Fitting a helical minibinder to an actinomycete cupin

A surface made of strands and loops poses an awkward chemical problem for a helical binder. It exposes backbone groups that need hydrogen-bond partners, and here it also mixes acidic, basic and greasy side chains at close range. The target is a cupin from Actinomycetes, and the binder is a 72-residue minibinder. All structures here are computed, and each effect on binding is a judgment drawn from a modelled interface, with nothing measured.

Target sequence: MATTPAIPADSIRVGDSRTLRFEGAPHGSNVSFFLVTSGPGQGPGLHRHPYDETWTILEGEATIVVGEDSFVARAGDTAVAPADAWHRFTNTGTGTLRIVCIHASPVMIQEFAEQS

Starting design: SSEDRRFLRELLPDYPGIIDEVLRMVREFKRGLRNTQESANRLYSELRRYFEENGVENADDRVEAIFNYLQH

In silico complex, binder last:
Amino acid sequence: MATTPAIPADSIRVGDSRTLRFEGAPHGSNVSFFLVTSGPGQGPGLHRHPYDETWTILEGEATIVVGEDSFVARAGDTAVAPADAWHRFTNTGTGTLRIVCIHASPVMIQEFAEQS
Amino acid sequence: SSEDRRFLRELLPDYPGIIDEVLRMVREFKRGLRNTQESANRLYSELRRYFEENGVENADDRVEAIFNYLQH
């Protein structure tokens, strides 16, 4: 008798997109994550979580905003948004951005900033 | 206009007549506190179906761009 030690990527894919969405609660994990593949100029609107988020850049580069700070992160870099800090990132490179967005929570909770 | 509307107009420049309905779907998703598999899949299915009904080309890529805008 054999069991599958890994969760297949297709089982956590959002529809037919390249985005992987893993929520830890059903799997006994205390973390959740998105694996995002985005083109130039793409990125989320300003949002926050009641927990910290950690980004790891796998490919390309992103401009990351945390609160009032802005900085560039490239492949191999890691960055953190503390709990309740407004944040976003944008693919400001010329190629593909691949980024892991790690949520320090078994469930995904979000709040988007309101438009004026 | 809002950041959401600007994003959608840039994503769907060839389909100006559908912007208001897509914006409604996006804003409804943003009002939820929880990002769950069920809510994400529901939005994905609704957008995909709506784009197909309105003959939107490259629907998969455009829906993916919307999710890259909404989830992180």
């Amino acid at each position: 008798m054999a069991t599958t030690p890994a969760i297949p990527a297709d089982s956590i894919r959002v529809g037919d997109s390249r985005t992987l969405r893993f929520e830890g609660a059903p799997h006994g994990s205390n973390v959740s994550f998105f694996l995002v593949t985005s083109g130039p100029g793409q990125g989320p609107g300003l949002h926050r979580h009641p927990y910290d988020e950690t980004w790891t850049i796998l490919e390309g580069e992103a401009t990351i905003v945390v609160g009032e700070d802005s900085f560039v992160a490239r492949a191999g870099d890691t960055a953190v948004a503390p709990a309740d800090a407004w944040h976003r990132f944008t693919n400001t490179g010329t190629g593909t951005l691949r980024i892991v967005c790690i949520h320090a929570s078994p469930v995904m909770i979000q709040e988007f900033a309101e438009q004026s | 206009s809002s950041e959401d509307r600007r994003f959608l107009r840039e994503l769907l420049p060839d389909y100006p007549g559908i912007i208001d309905e897509v914006l409604r779907m996006v804003r409804e998703f943003k009002r939820g506190l929880r990002n769950t598999q069920e809510s994400a899949n529901r939005l994905y299915s609704e957008l995909r179906r709506y784009f197909e009904e309105n003959g939107v080309e490259n629907a998969d890529d455009r829906v993916e761009a919307i999710f890259n805008y909404l989830q992180h």

Each design makes one or more substitutions in the running best, which is initially the starting design.

As a variant of the running best, E3W/L33H/H72N is predicted to be an equally effective binder. In the binder's first helix, Trp3 gives up the salt bridge from Glu3 to the target's Arg88. His33, in a loop, keeps the backbone pairing with the target's Gln110 and adds a hydrogen bond to that backbone. Terminal Asn72 hydrogen-bonds to the target's His47, which His72 lay against. Gains and losses may cancel, and the starting design stays.

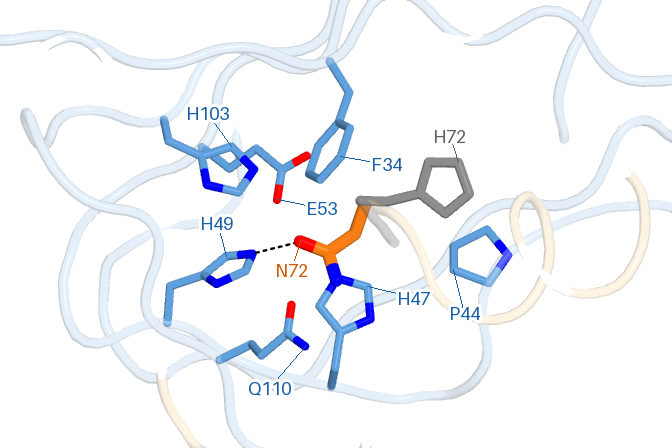
H72N near the target's Pro44, His47 and His103, with the old side chain gray, the new one orange and target residues blue. In every panel, a dashed line is a polar contact in that particular model; some don't hold up in repeat predictions, and the text doesn't count them.

H72V yields a binder expected to grip the target just as firmly. His72 rests against the target's Pro44 and His47 and bonds through its backbone to His103, whereas Val72 only grazes the target's Phe34. Losing so much at no apparent cost suggests that histidine brings little net benefit here.

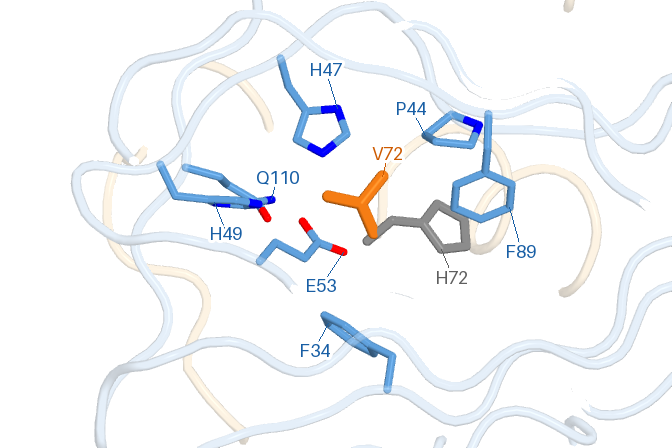
H72V near the target's Phe34, Pro44 and His47.

The K30M variant's predicted affinity stays level with the running best. Lysine and methionine both reach from the second helix to the target's Phe112. Each can lay a flexible chain against an aromatic ring, so the charge seems dispensable.

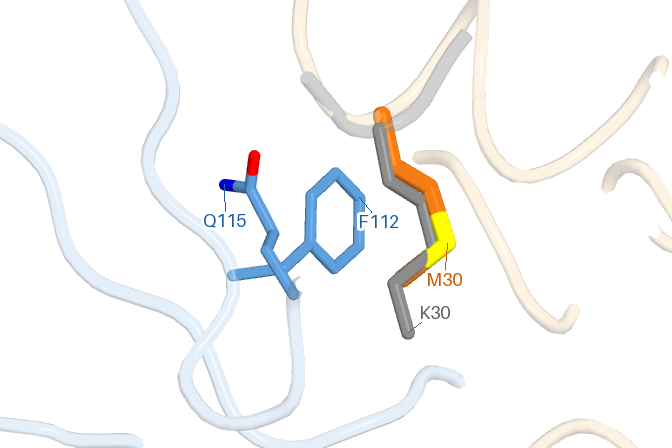
K30M beside the target's Phe112 and Gln115.

The computed effect of E3K/E64R/Y69E on binding is a large reduction. The variant cannot be placed reliably, so only the old contacts can guide us. The binder's Glu3 and Glu64 form salt bridges with the target's Arg88 and Arg18 respectively, and Tyr69 pairs its backbone with the target's Gly45. Turning both acids into bases plausibly replaces attraction with repulsion, though no single substitution can be blamed.

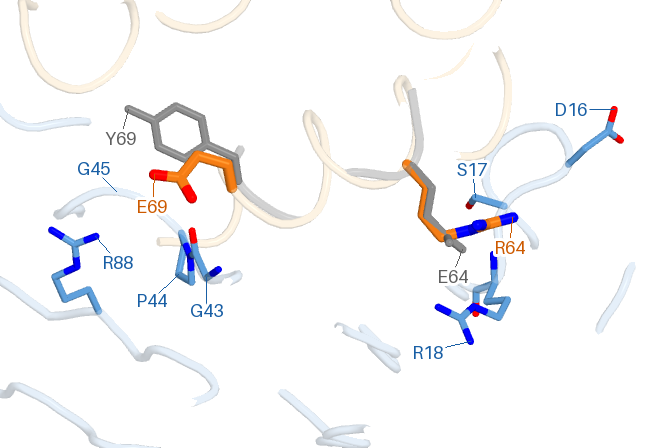
E64R/Y69E laid onto the earlier design's pose, near the target's Arg18, Gly45 and Arg88.

Here N35H keeps predicted binding steady. The loop residue Asn35 bonds to the target's Arg21, Met108 and Gln110. His35 retains only the backbone bond to Arg21 but meets the target's Phe112, and new contacts elsewhere, including binder Leu33 against target Glu111, may compensate.

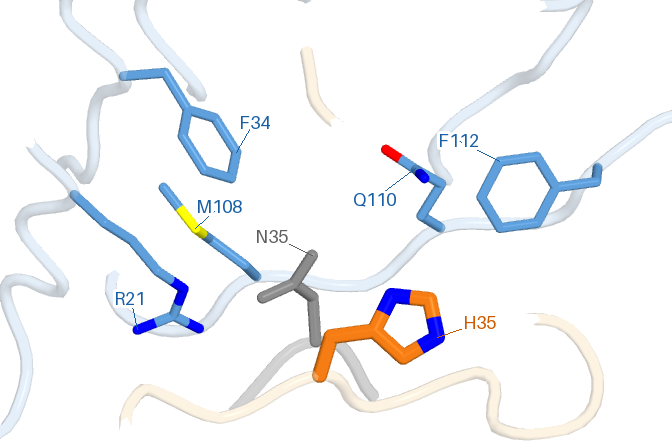
N35H among the target's Arg21, Met108, Gln110 and Phe112.

With Y44H, binding is expected to stay level with the running best. In the third helix, Tyr44 covers the target's Gly15 and Asp16 and bonds to the Asp16 backbone. The smaller His44 lies over the target's Val14 and Gly15 without that bond, suggesting that a flat ring against this loop is enough.

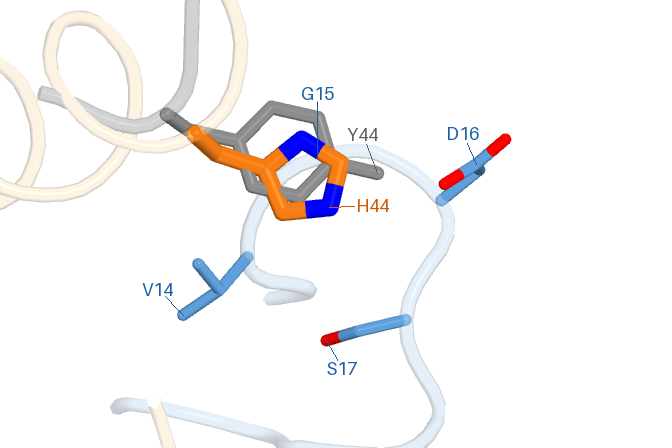
Y44H beside the target's Val14, Gly15 and Asp16.

As a variant of the running best, D4P/E64D/F67Y is predicted to be a far weaker binder, and its placement is uncertain. Asp4 has no lasting target contact, but proline could disturb the first helix. In the fourth helix, Asp64 keeps the charge of Glu64 with less reach toward the target's Arg18, while Tyr67 adds a hydroxyl where Phe67 meets the target's nonpolar Val14. Any of these could be responsible.

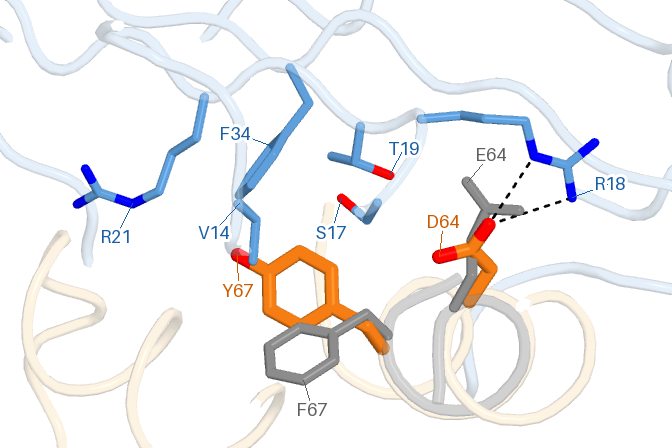
E64D/F67Y near the target's Val14, Ser17 and Arg18.

H72G yields a binder modelled to grip the target more firmly, and it becomes the running best. Gly72 sheds the ring contacts with the target's Pro44 and His47 but keeps the backbone bond to His103. The binder's Leu70 gains a backbone bond to the target's Gln110, while Asn35 loses a bond to that residue. Since neither asparagine nor valine brought a gain, having no side chain may let the terminus settle more comfortably.

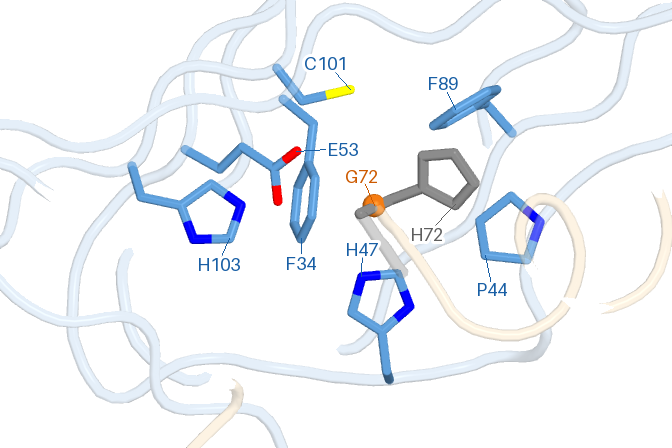
H72G near the target's Pro44, His47 and His103.

The D4E/K30F/L33I variant's predicted affinity sinks below the running best. Glu4 loses the faint contacts of Asp4, and Phe30 still meets the target's Phe112 but lacks the lysine's bond to the Glu114 backbone. Ile33 loses both the backbone pairing with the target's Gln110 and the contact with Glu111. Its branched side chain may distort the loop, though this is not tested alone.

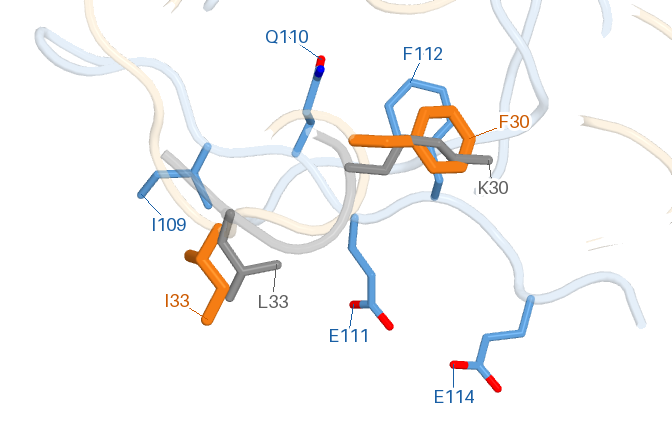
L33I/K30F near the target's Gln110, Glu111, Phe112 and Glu114.

The modelled effect of S1T/R27L/G32S/A65L is a reduction in binding. Thr1 loses the serine's hydrogen bond to the target's Glu114, and Leu27 loses the arginine's contact with the target's Ser116. Ser32, like glycine, only brushes the target's Gln110, while Leu65 presses against its Gln42. The binder's Glu64 and Leu70 also lose hydrogen bonds, and the added nonpolar contact apparently cannot repay these scattered losses.

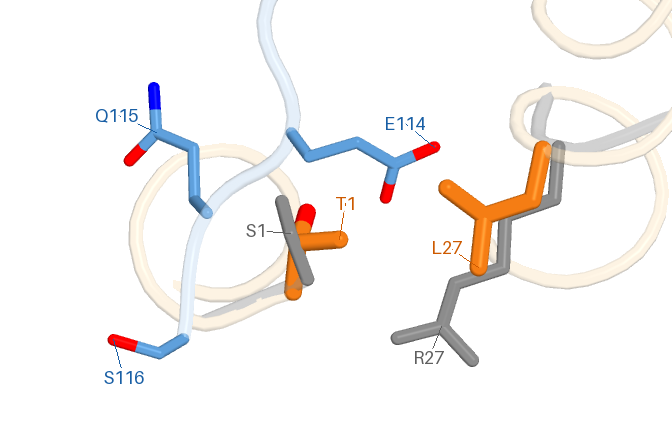
S1T/R27L near the target's Glu114, Gln115 and Ser116.

Here F29I lowers predicted binding. Phe29, in the second helix, only skims the target's Gln110. Ile29 loses that touch, and the backbone bond from the binder's Leu70 to Gln110 disappears too. These small changes explain little, and the phenylalanine may mainly support the binder's own shape.

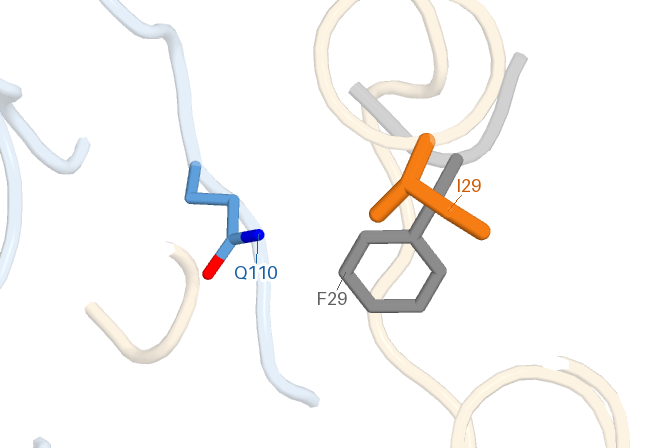
F29I near the target's Gln110.

With D4S/R34D/E64Q/F67Y, binding is expected to fall sharply, and no dependable pose emerges. The binder's loop residue Arg34 forms a salt bridge with the target's Glu23, lies against Val107 and bonds to the Met108 backbone; aspartate would set acid against acid. Gln64 cannot form a salt bridge with the target's Arg18, Tyr67 again brings a hydroxyl toward its Val14, and Ser4 replaces a marginal contact. Lost charge pairing is a plausible cause, but is not isolated.

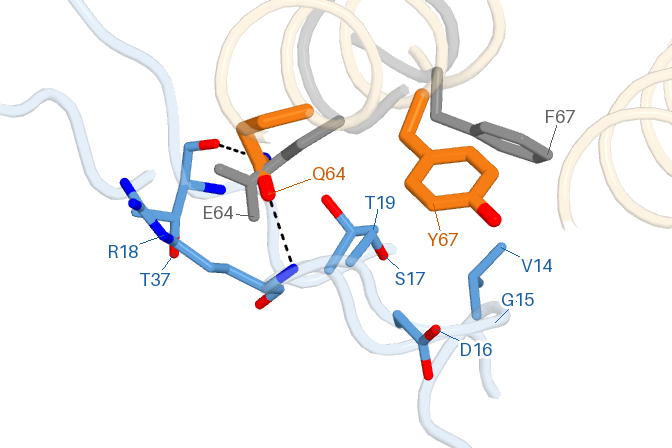
E64Q/F67Y near the target's Val14, Ser17 and Arg18.

As a variant of the running best, A65N/N68I/Y69Q is computed to bind about equally well. Along the fourth helix, Ile68 trades hydrogen bonds to the target's Thr37 and Gln42 for close contact with Gln42 and Gly43, while Asn65 supplies a new bond to Gln42. Gln69 preserves the backbone pairing with the target's Gly45, which needs no particular side-chain group. The design is not carried forward.

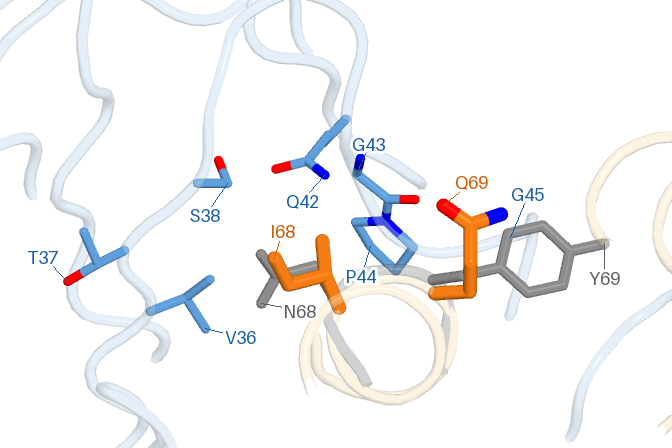
N68I/Y69Q near the target's Thr37, Ser38, Gln42 and Gly45.

D4A/K30M/Q71L yields a binder predicted to grip the target more firmly, and it becomes the running best. Ala4 removes an acid near the target's Glu114 and bonds to that residue through its backbone. Met30 touches the target's Phe112 and Glu114, and Leu71 replaces polar glutamine against the target's Phe34 ring. The binder's Ser1 and Leu70 lose hydrogen bonds, evidently an affordable price. K30M alone was neutral earlier, which points tentatively to the other substitutions or their combination.

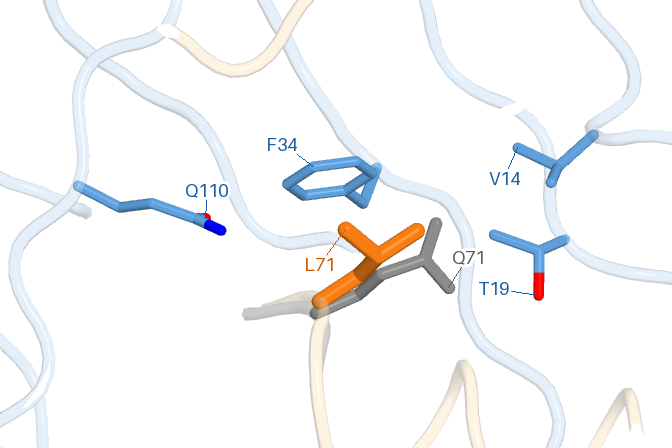
Q71L near the target's Val14, Thr19 and Phe34.

The F29W/L33F/N41E/L71P variant's predicted affinity sinks far below the running best. Trp29 gains contact with the target's Gln110 and Phe112, and Phe33 keeps the leucine's contacts. However, Glu41 loses the bond from Asn41 to the target's Gly15 backbone, and Pro71 leaves the target's Phe34 for His47 and Phe112. Proline may reshape the binder's tail, and the extra aromatic contact does not rescue the design.

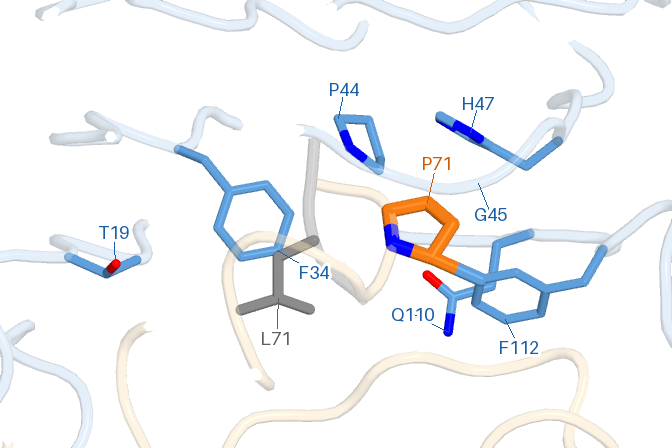
L71P among the target's Phe34, His47 and Phe112.

The computed effect of Y44F/A65L/Y69K on binding is a large reduction. Phe44 keeps the tyrosine's contacts with the target's Val14 to Asp16 and adds Ser17. Leu65 again presses on the target's Gln42, and the binder's Asn68 loses its bond to the target's Thr37 backbone. Lys69 still pairs with the target's Gly45 but brings a positive charge near its Arg88. Repulsion there and crowding at position 65 are both plausible causes.

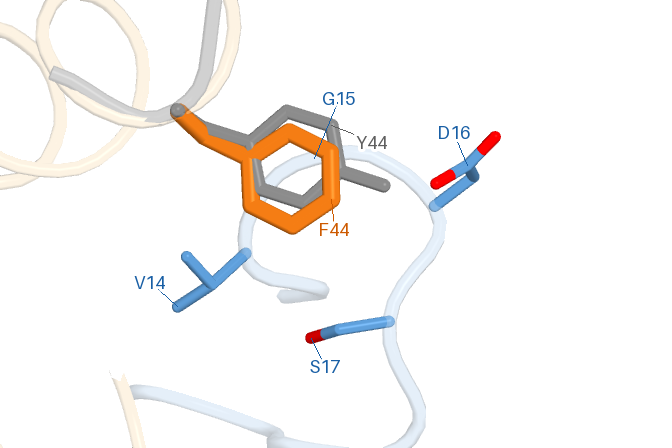
Y44F against the target's Val14, Gly15, Asp16 and Ser17.

Here G32N/Y44F/R48K/D60R raises predicted binding, and the design becomes the running best. Phe44 again spans the target's Val14 to Ser17, so it is unlikely to explain the previous drop by itself. Lys48 forms a salt bridge with the target's Asp16, and Arg60 lies against the same residue, where neither predecessor held a lasting contact. Asn32 remains marginal, and the binder's Leu70 regains its bond to the target's Gln110. Better charge matching around Asp16 is a likely, though unisolated, explanation.

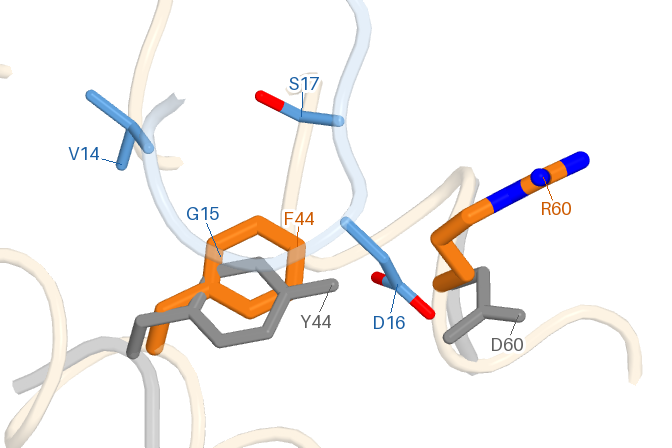
Y44F/D60R near the target's Val14, Gly15, Asp16 and Ser17.

With L43M, binding is expected to stay level with the running best. Neither side chain at this third-helix position engages the target, so a conservative nonpolar exchange has little to alter. A new backbone bond from the binder's Gly72 to the target's Gln110 brings no evident gain.

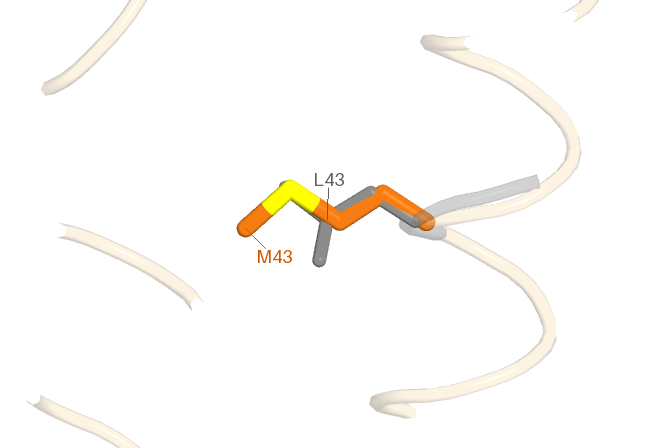
L43M, with no target residue close enough to be drawn.

As a variant of the running best, L33F/T36V/Q37L/A40G is predicted to be a weaker binder. Val36 gains contact with the target's Arg21 and Phe34, and Leu37 with its Ile12, Val14 and Arg21. But the bond from Gln37 to the target's Arg13 backbone goes, as does the backbone pairing of position 33 with the target's Gln110. The binder's Arg34 and Asn35 lose their links to the target's Glu23 and Arg21 respectively, and Gly40 may loosen the third helix. Greasy contact seems a poor exchange for this polar network.

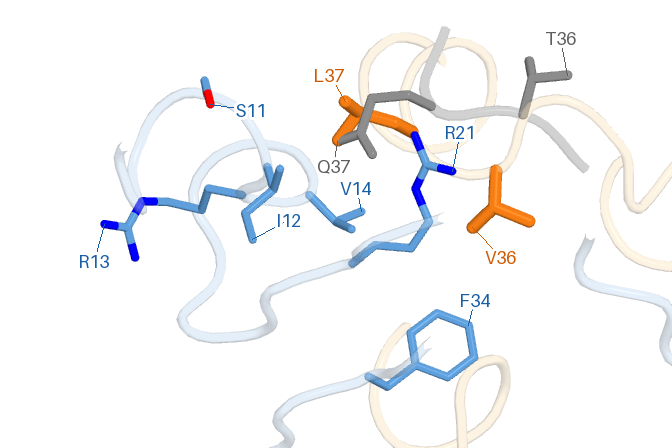
Q37L/T36V near the target's Ile12, Arg13, Val14, Arg21 and Phe34.

The best design overall carries D4A/K30M/G32N/Y44F/R48K/D60R/Q71L/H72G. It has a confidently modelled interface and is predicted to bind far better than the starting design.

Final design: SSEARRFLRELLPDYPGIIDEVLRMVREFMRNLRNTQESANRLFSELKRYFEENGVENARDRVEAIFNYLLG

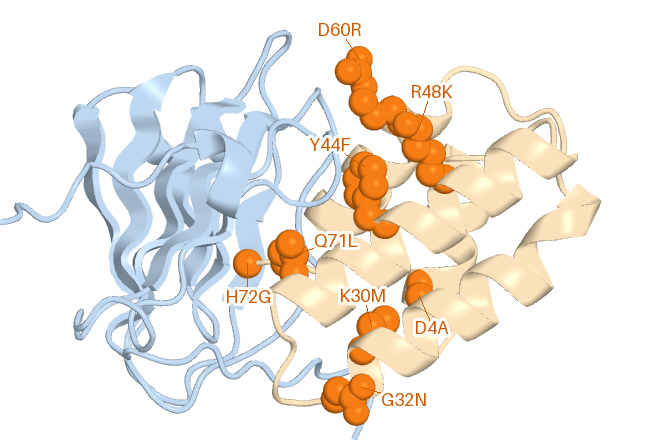
The whole final complex, with the target pale blue, the binder pale orange and side chains that differ from the start as orange spheres.

For this target, the predictions favor matched charges: the binder's Glu64 at the target's Arg18, binder Arg34 at target Glu23, and basic residues at binder positions 48 and 60 around target Asp16. The binder's Glu3 pairs with the target's Arg88 but appears more replaceable. They also favor keeping the bonds that binder Leu33, Gln37, Asn41 and Tyr69 make to the target's backbone. Nonpolar side chains suit selected spots, with binder Phe44 and Phe67 by the target's Val14, Met30 on its Phe112 and Leu71 on its Phe34. Binder position 72 does best as glycine, the clearest gain from a single substitution, and position 4 does well as alanine.

The predictions disfavor isoleucine in place of the binder's Phe29. With less certainty, because these substitutions came in groups, they argue against altering Glu64, reversing the charge at 34, placing a charge at 69, and introducing leucine at 65, tyrosine at 67 or proline at 4 or 71. Added hydrophobic bulk is not expected to pay when it disrupts the polar network around the binder's loop.